# Mutating a minibinder against the aggrecan Link domain

The target is the Link domain of aggrecan core protein from Bos taurus.

Target sequence: EVFYATSPEKFTFQEAANECRRLGARLATTGQLYLAWQGGMDMCSAGWLADRSVRYPISKARPNCGGNLLGVRTVYLHANQTGYPDPSSRYDAICYT

Starting binder: SRAERERRRLFRLYKGLMLKLAAAIREDPEFLEENFDPLDMANILSDNPAEDAIRLLDIFERELGSLSPEWRRKARRLVERSKRIIIERARARQ

This is the structural model for those sequences.
């Protein structure tokens, strides 16, 4: 099962990994998130994955999330942003049990 | 064995995913460019042994069907580069 963990300040990569472990889980792999997306998961909030990427799953197209595009989106918060941000950046944690 | 059953279960799950992604690209070829690069595909399939990941990429490529020549070429390039990453990772584990 894939689920989100969040906090007011969000998490660096290491904090996200630690938070998933604290909850009895681990960071989800990108494949696990894709399988959840295939099953209908839809969450407009970017989170860390085990491969140090940051992604969010969109199954319901809308303009304010993913630019009206479906899929497991990468983070494009800024024009120069890649899907593999500096590990000190802060996002939610995507956990897998 | 338990390990063999789990390997087959993962293959079936990821085959379904490959079919869904191929279908999304058939519906809208720009899905390919907006959702993947070779590192992404290698990471998507990383829960599978390298041999299975390569087979899954072959299934994905085959299921893309009647894309325009431009999009078919882009998809082939993605698959070939993704396979290279998977193979290099498998070699590095030795």
């Amino acid at each position: 099962e894939v689920f989100y963990a969040t906090s007011p300040e969000k998490f660096t990569f290491q904090e996200a990994a630690n938070e998933c472990r604290r909850l009895g889980a681990r960071l989800a792999t990108t494949g696990q998130l894709y399988l959840a997306w295939q099953g209908g998961m839809d969450m407009c909030s970017a989170g860390w994955l085990a491969d140090r990427s940051v992604r969010y799953p969109i199954s319901k197209a809308r303009p304010n999330c993913g630019g009206n595009l479906l899929g497991v989106r990468t983070v494009y918060l800024h024009a120069n942003q890649t899907g593999y941000p500096d590990p000190s950046s802060r996002y939610d944690a995507i956990c897998y049990t | 064995s338990r390990a063999e059953r789990e390997r087959r279960r993962l293959f079936r799950l990821y085959k379904g995913l490959m079919l869904k992604l191929a279908a999304a690209i058939r519906e809208d070829p720009e899905f390919l460019e907006e959702n993947f690069d070779p590192l992404d595909m290698a990471n998507i399939l990383s829960d599978n042994p390298a041999e299975d990941a390569i087979r899954l990429l072959d299934i994905f490529e085959r299921e893309l069907g009647s894309l325009s020549p431009e999009w078919r070429r882009k998809a082939r390039r993605l698959v070939e580069r993704s396979k290279r990453i998977i193979i290099e990772r498998a070699r590095a584990r030795q």

All structures and binding effects here are computed, and would need experiments to confirm them.

## A24->R, D40->I and N43->D

In the starting binder, A24 has no steady target contact. On helix 3, D40 forms a salt bridge with target R55, N43 hydrogen-bonds to target D51, and both hydrogen-bond to target Y84. The variant is predicted to be neutral, so the start remains the parent sequence.

I40 packs against target Y34 and R55, while R24 grazes target L70. D43 takes over the salt bridge but sits near the like charge of target D51, so gains and losses may cancel.

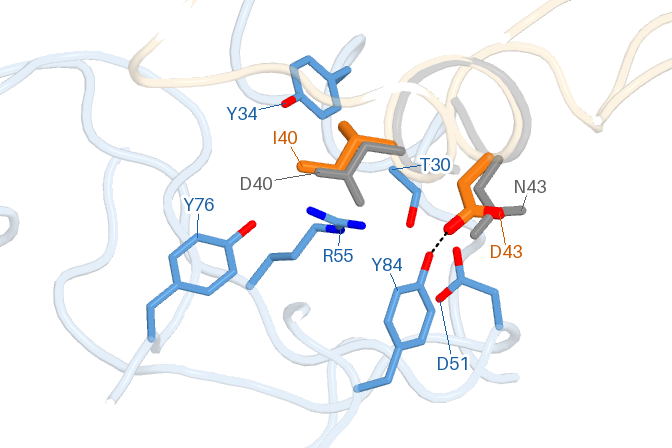
N43->D and D40->I, with old side chains gray, new ones orange, and target T30, Y34, D51, R55, Y76 and Y84 blue. These views use one predicted model apiece and draw its polar contacts as dashes; the text follows the consensus of the predictions, so the two can differ.

## Y14->A and L21->K

On binder helix 1, Y14 rests against target G31 and L35, and L21 against target Y34 and W37. This variant is predicted to bind far worse, and has no reliable bound position. Losing a ring and putting a charge beside aromatic residues could each disrupt nonpolar packing.

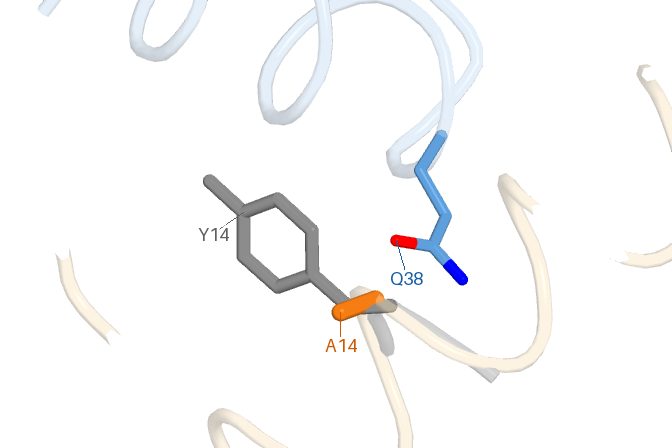
Y14->A with target Q38, the old binder overlaid on the new pose.

## L13->M and I44->E

Binder L13 touches target L35, and binder I44 touches target Y34. The pair is predicted to be strongly deleterious. The complex is too uncertain to show contacts, but burying a carboxylate against Y34 would plausibly be costly.

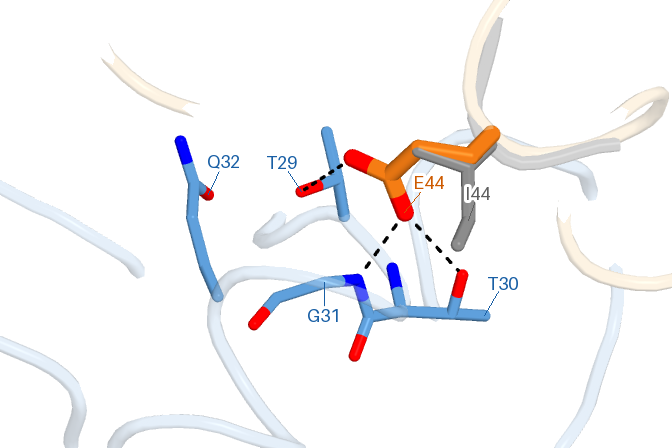
I44->E with target T29, T30, G31 and Q32, the old binder overlaid on the new pose.

## Y14->G and D47->N

Binder Y14 covers target G31 and L35, while the loop residue D47 hydrogen-bonds to target T29. Predicted binding is much worse, with no dependable pose. Both variants that remove the Y14 ring fare badly, suggesting that it matters, though neither isolates it.

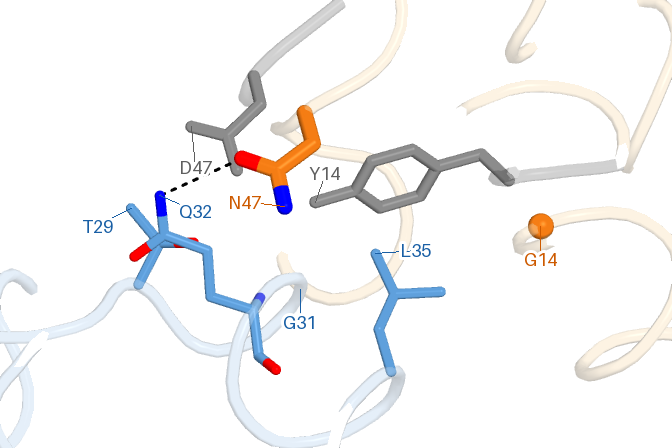
D47->N and Y14->G with target T29, G31, Q32 and L35.

## L13->V, L17->Y and F31->I

Binder L13 meets target L35, L17 nestles among target Y34, L35 and Q38, and F31 lies against target G71. Together the mutations are predicted to be highly deleterious. The binder cannot be placed with confidence; tyrosine may be too bulky for the space L17 fills.

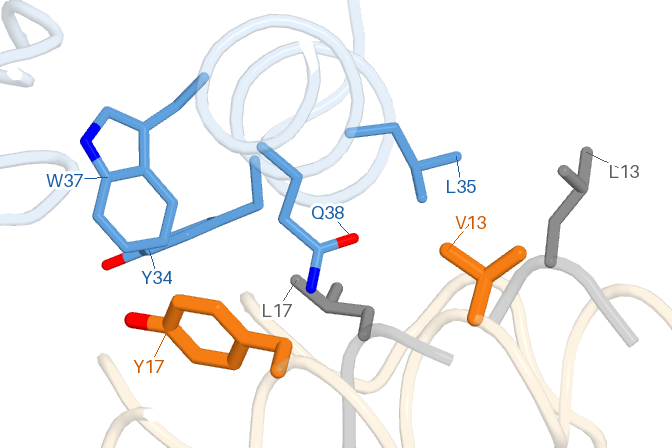
L17->Y and L13->V with target Y34, L35, W37 and Q38.

## E27->K and D40->E

Binder E27 makes no lasting target contact, whereas D40 bonds to target R55 and Y84. The prediction is for far worse binding.

K27 also lacks a steady contact. E40 keeps the salt bridge and hydrogen-bonds to target Y34 instead of Y84. These contacts do not explain so large a loss.

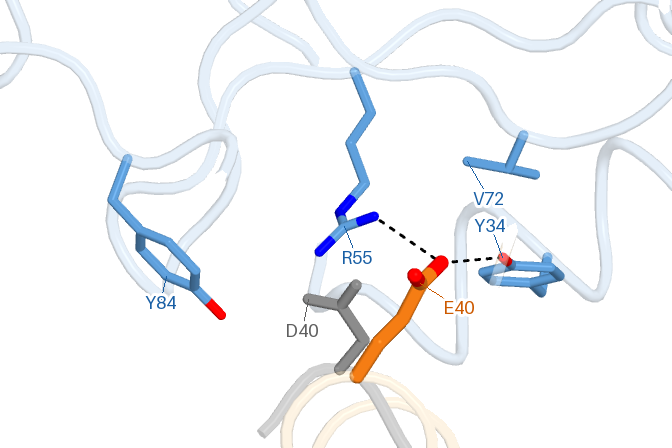
D40->E with target Y34, R55, V72 and Y84.

## K20->F, L21->I and N43->Q

Binder K20 lies against target W37 and Q38, L21 touches target Y34 and W37, and N43 bonds to target D51 and Y84. This combination is predicted to be beneficial and becomes the parent sequence.

F20 keeps lysine's partners, and I21 retains only target Y34. Q43 preserves both hydrogen bonds and also reaches target T30. A ring beside tryptophan and a longer amide could both help, but their effects cannot be separated.

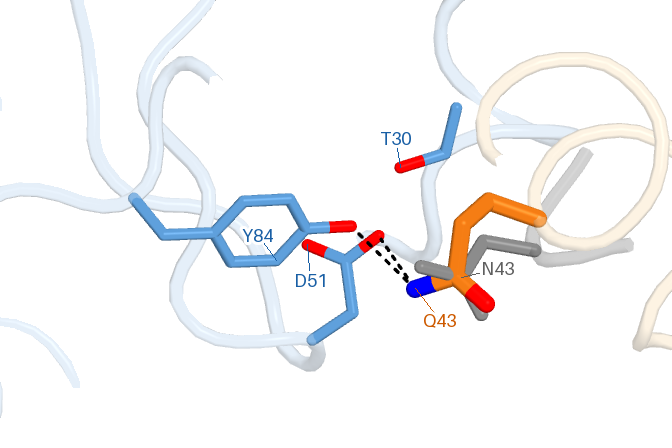
N43->Q with target T30, D51 and Y84.

## F20->S, D40->W and Q43->I

Binder F20 contacts target W37 and Q38, D40 pairs with target R55, and Q43 meets target T30, D51 and Y84. The variant is predicted to bind much worse, and no trustworthy pose emerges. Lost packing at 20, crowding at 40 and lost hydrogen bonds at 43 are all possible causes.

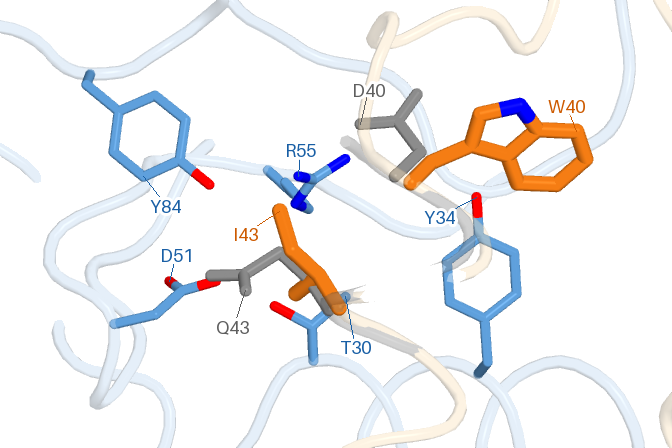
Q43->I and D40->W with target T30, Y34, D51, R55 and Y84.

## L17->G and E34->Y

Binder L17 sits among target Y34, L35 and Q38, and binder E34 leans on target L69. The predicted effect is strongly deleterious.

The new tyrosine still touches L69, and binder I21 gains target W37, but G17 offers only a backbone hydrogen bond to target Q38. Glycine probably leaves a cavity and may loosen helix 1.

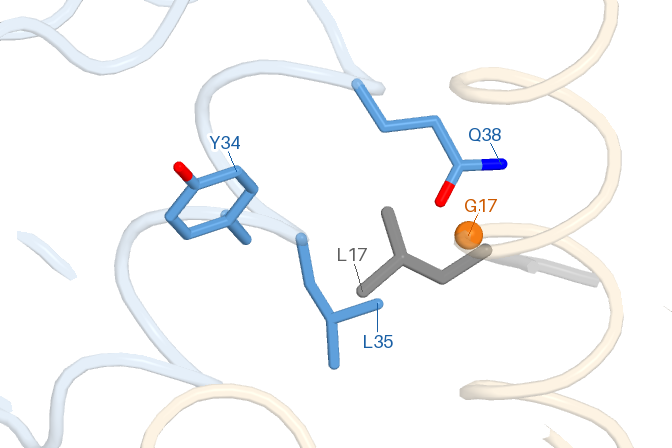
L17->G with target Y34, L35 and Q38.

## A24->R and L39->E

Binder A24 has no steady partner on the target, and L39 packs against target Y84. Predicted binding is slightly better, so both mutations enter the parent sequence.

R24 only brushes target L70, and E39 scarcely reaches Y84. The contacts offer no clear reason for the gain.

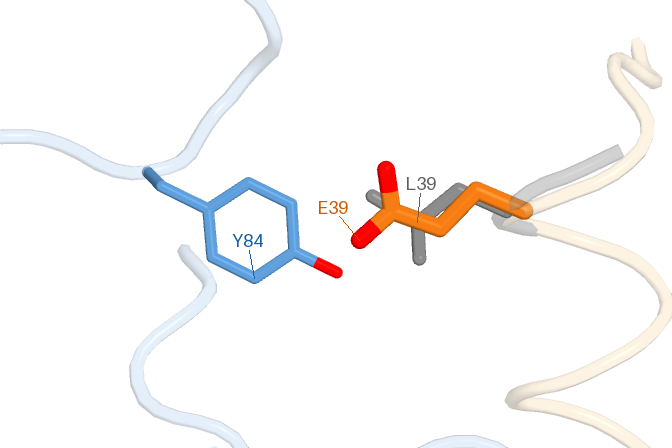
L39->E with target Y84.

## D40->I

Binder D40 still forms its salt bridge with target R55. On its own, this mutation is predicted to be slightly beneficial, and it is carried forward.

I40 trades the salt bridge for packing against target Y34. Charged groups pay to shed water, so a compact nonpolar side chain may be the better bargain here. The same mutation appeared in the neutral first variant, where N43->D or the different background may have masked it.

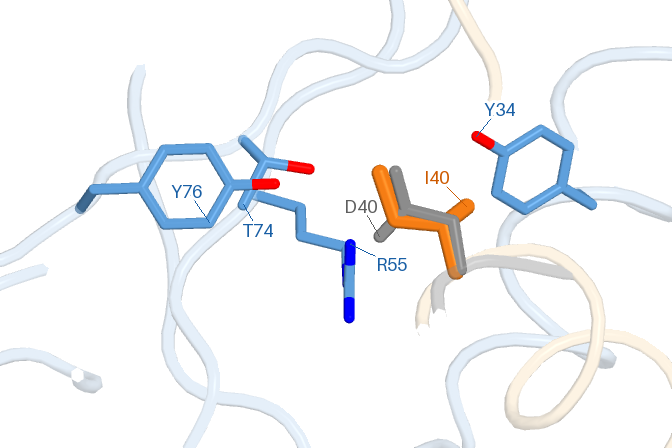
D40->I with target Y34, R55, T74 and Y76.

## L13->I

Binder L13 rests on target L35. The swap is predicted to be neutral, leaving the parent sequence unchanged. I13 makes the same contact, which suggests that either branching pattern fits.

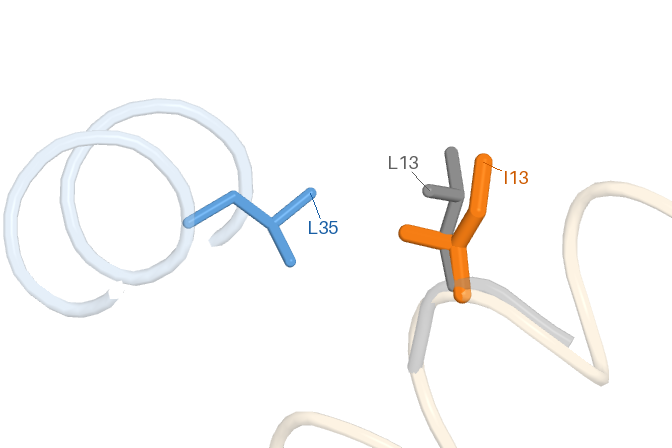
L13->I with target L35.

## L17->I

Binder L17 fits against target Y34, L35 and Q38. With isoleucine, the binder is predicted to bind worse.

I17 keeps those partners and adds target W37, and new contacts appear elsewhere, including a hydrogen bond from binder D37 to target Y76. Contacts alone therefore do not explain the loss. Taken with the tyrosine and glycine variants, it suggests that this site prefers leucine's shape.

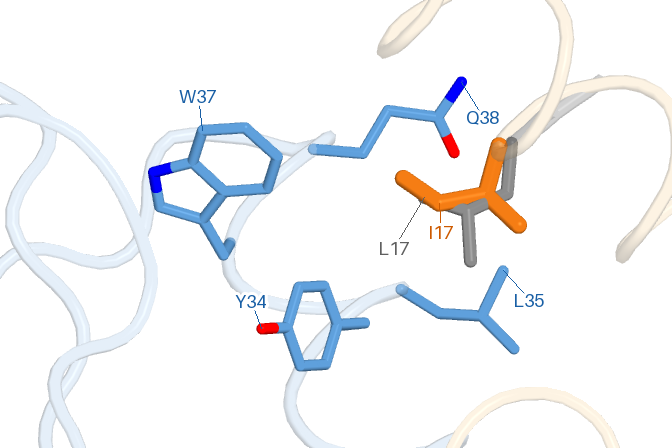
L17->I with target Y34, L35, W37 and Q38.

## E34->Q, N35->W and D47->N

On binder helix 2, E34 touches target L69 and makes a backbone hydrogen bond with target R73, while N35 bonds to R73 and the target L70 backbone. Binder D47 bonds to target T29. Far worse binding is predicted, and the parent sequence stands.

N47 keeps its hydrogen bond, but those at 34 and 35 vanish. W35 lies against target Y34 and W37, while binder F31 and F36 lose packing, so the large ring may displace its neighbours.

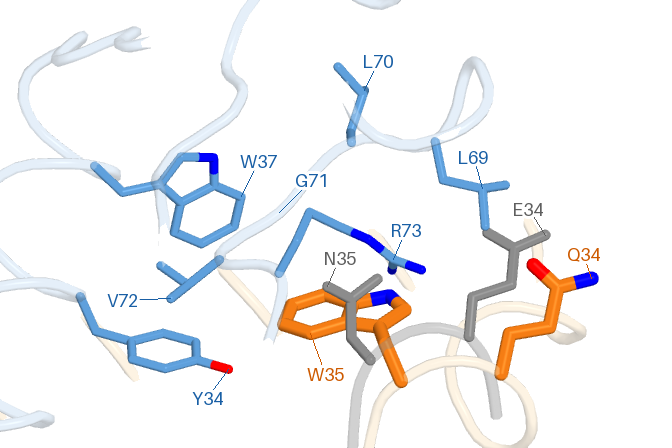
N35->W and E34->Q with target Y34, W37, L69, L70, G71, V72 and R73.

## The resulting design

The best design carries K20->F, L21->I, A24->R, L39->E, D40->I and N43->Q. It is predicted to bind far better than the start, with a confidently modelled interface.

Final sequence: SRAERERRRLFRLYKGLMLFIAARIREDPEFLEENFDPEIMAQILSDNPAEDAIRLLDIFERELGSLSPEWRRKARRLVERSKRIIIERARARQ

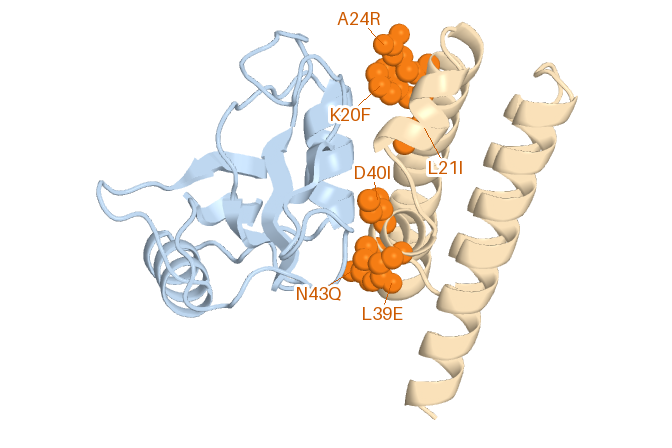
The final complex, with the target pale blue, the binder pale orange and the mutated side chains as orange spheres.

## What this target wants

The predictions favor nonpolar cover for target Y34, L35 and W37, supplied by binder L13, Y14, L17, F20, F31, F36, I40 and I44. Single mutations give the firmest guidance: leucine over isoleucine at 17, either at 13, and isoleucine slightly over aspartate at 40.

Around this patch, they favor hydrogen-bonding side chains: binder N35 for target L70 and R73, Q43 for target D51, and D47 for target T29. More tentatively, because these mutations came in groups, they argue against small residues at binder positions 14, 17 and 20, charges at 21 and 44, and bulky rings at 17, 35 and 40.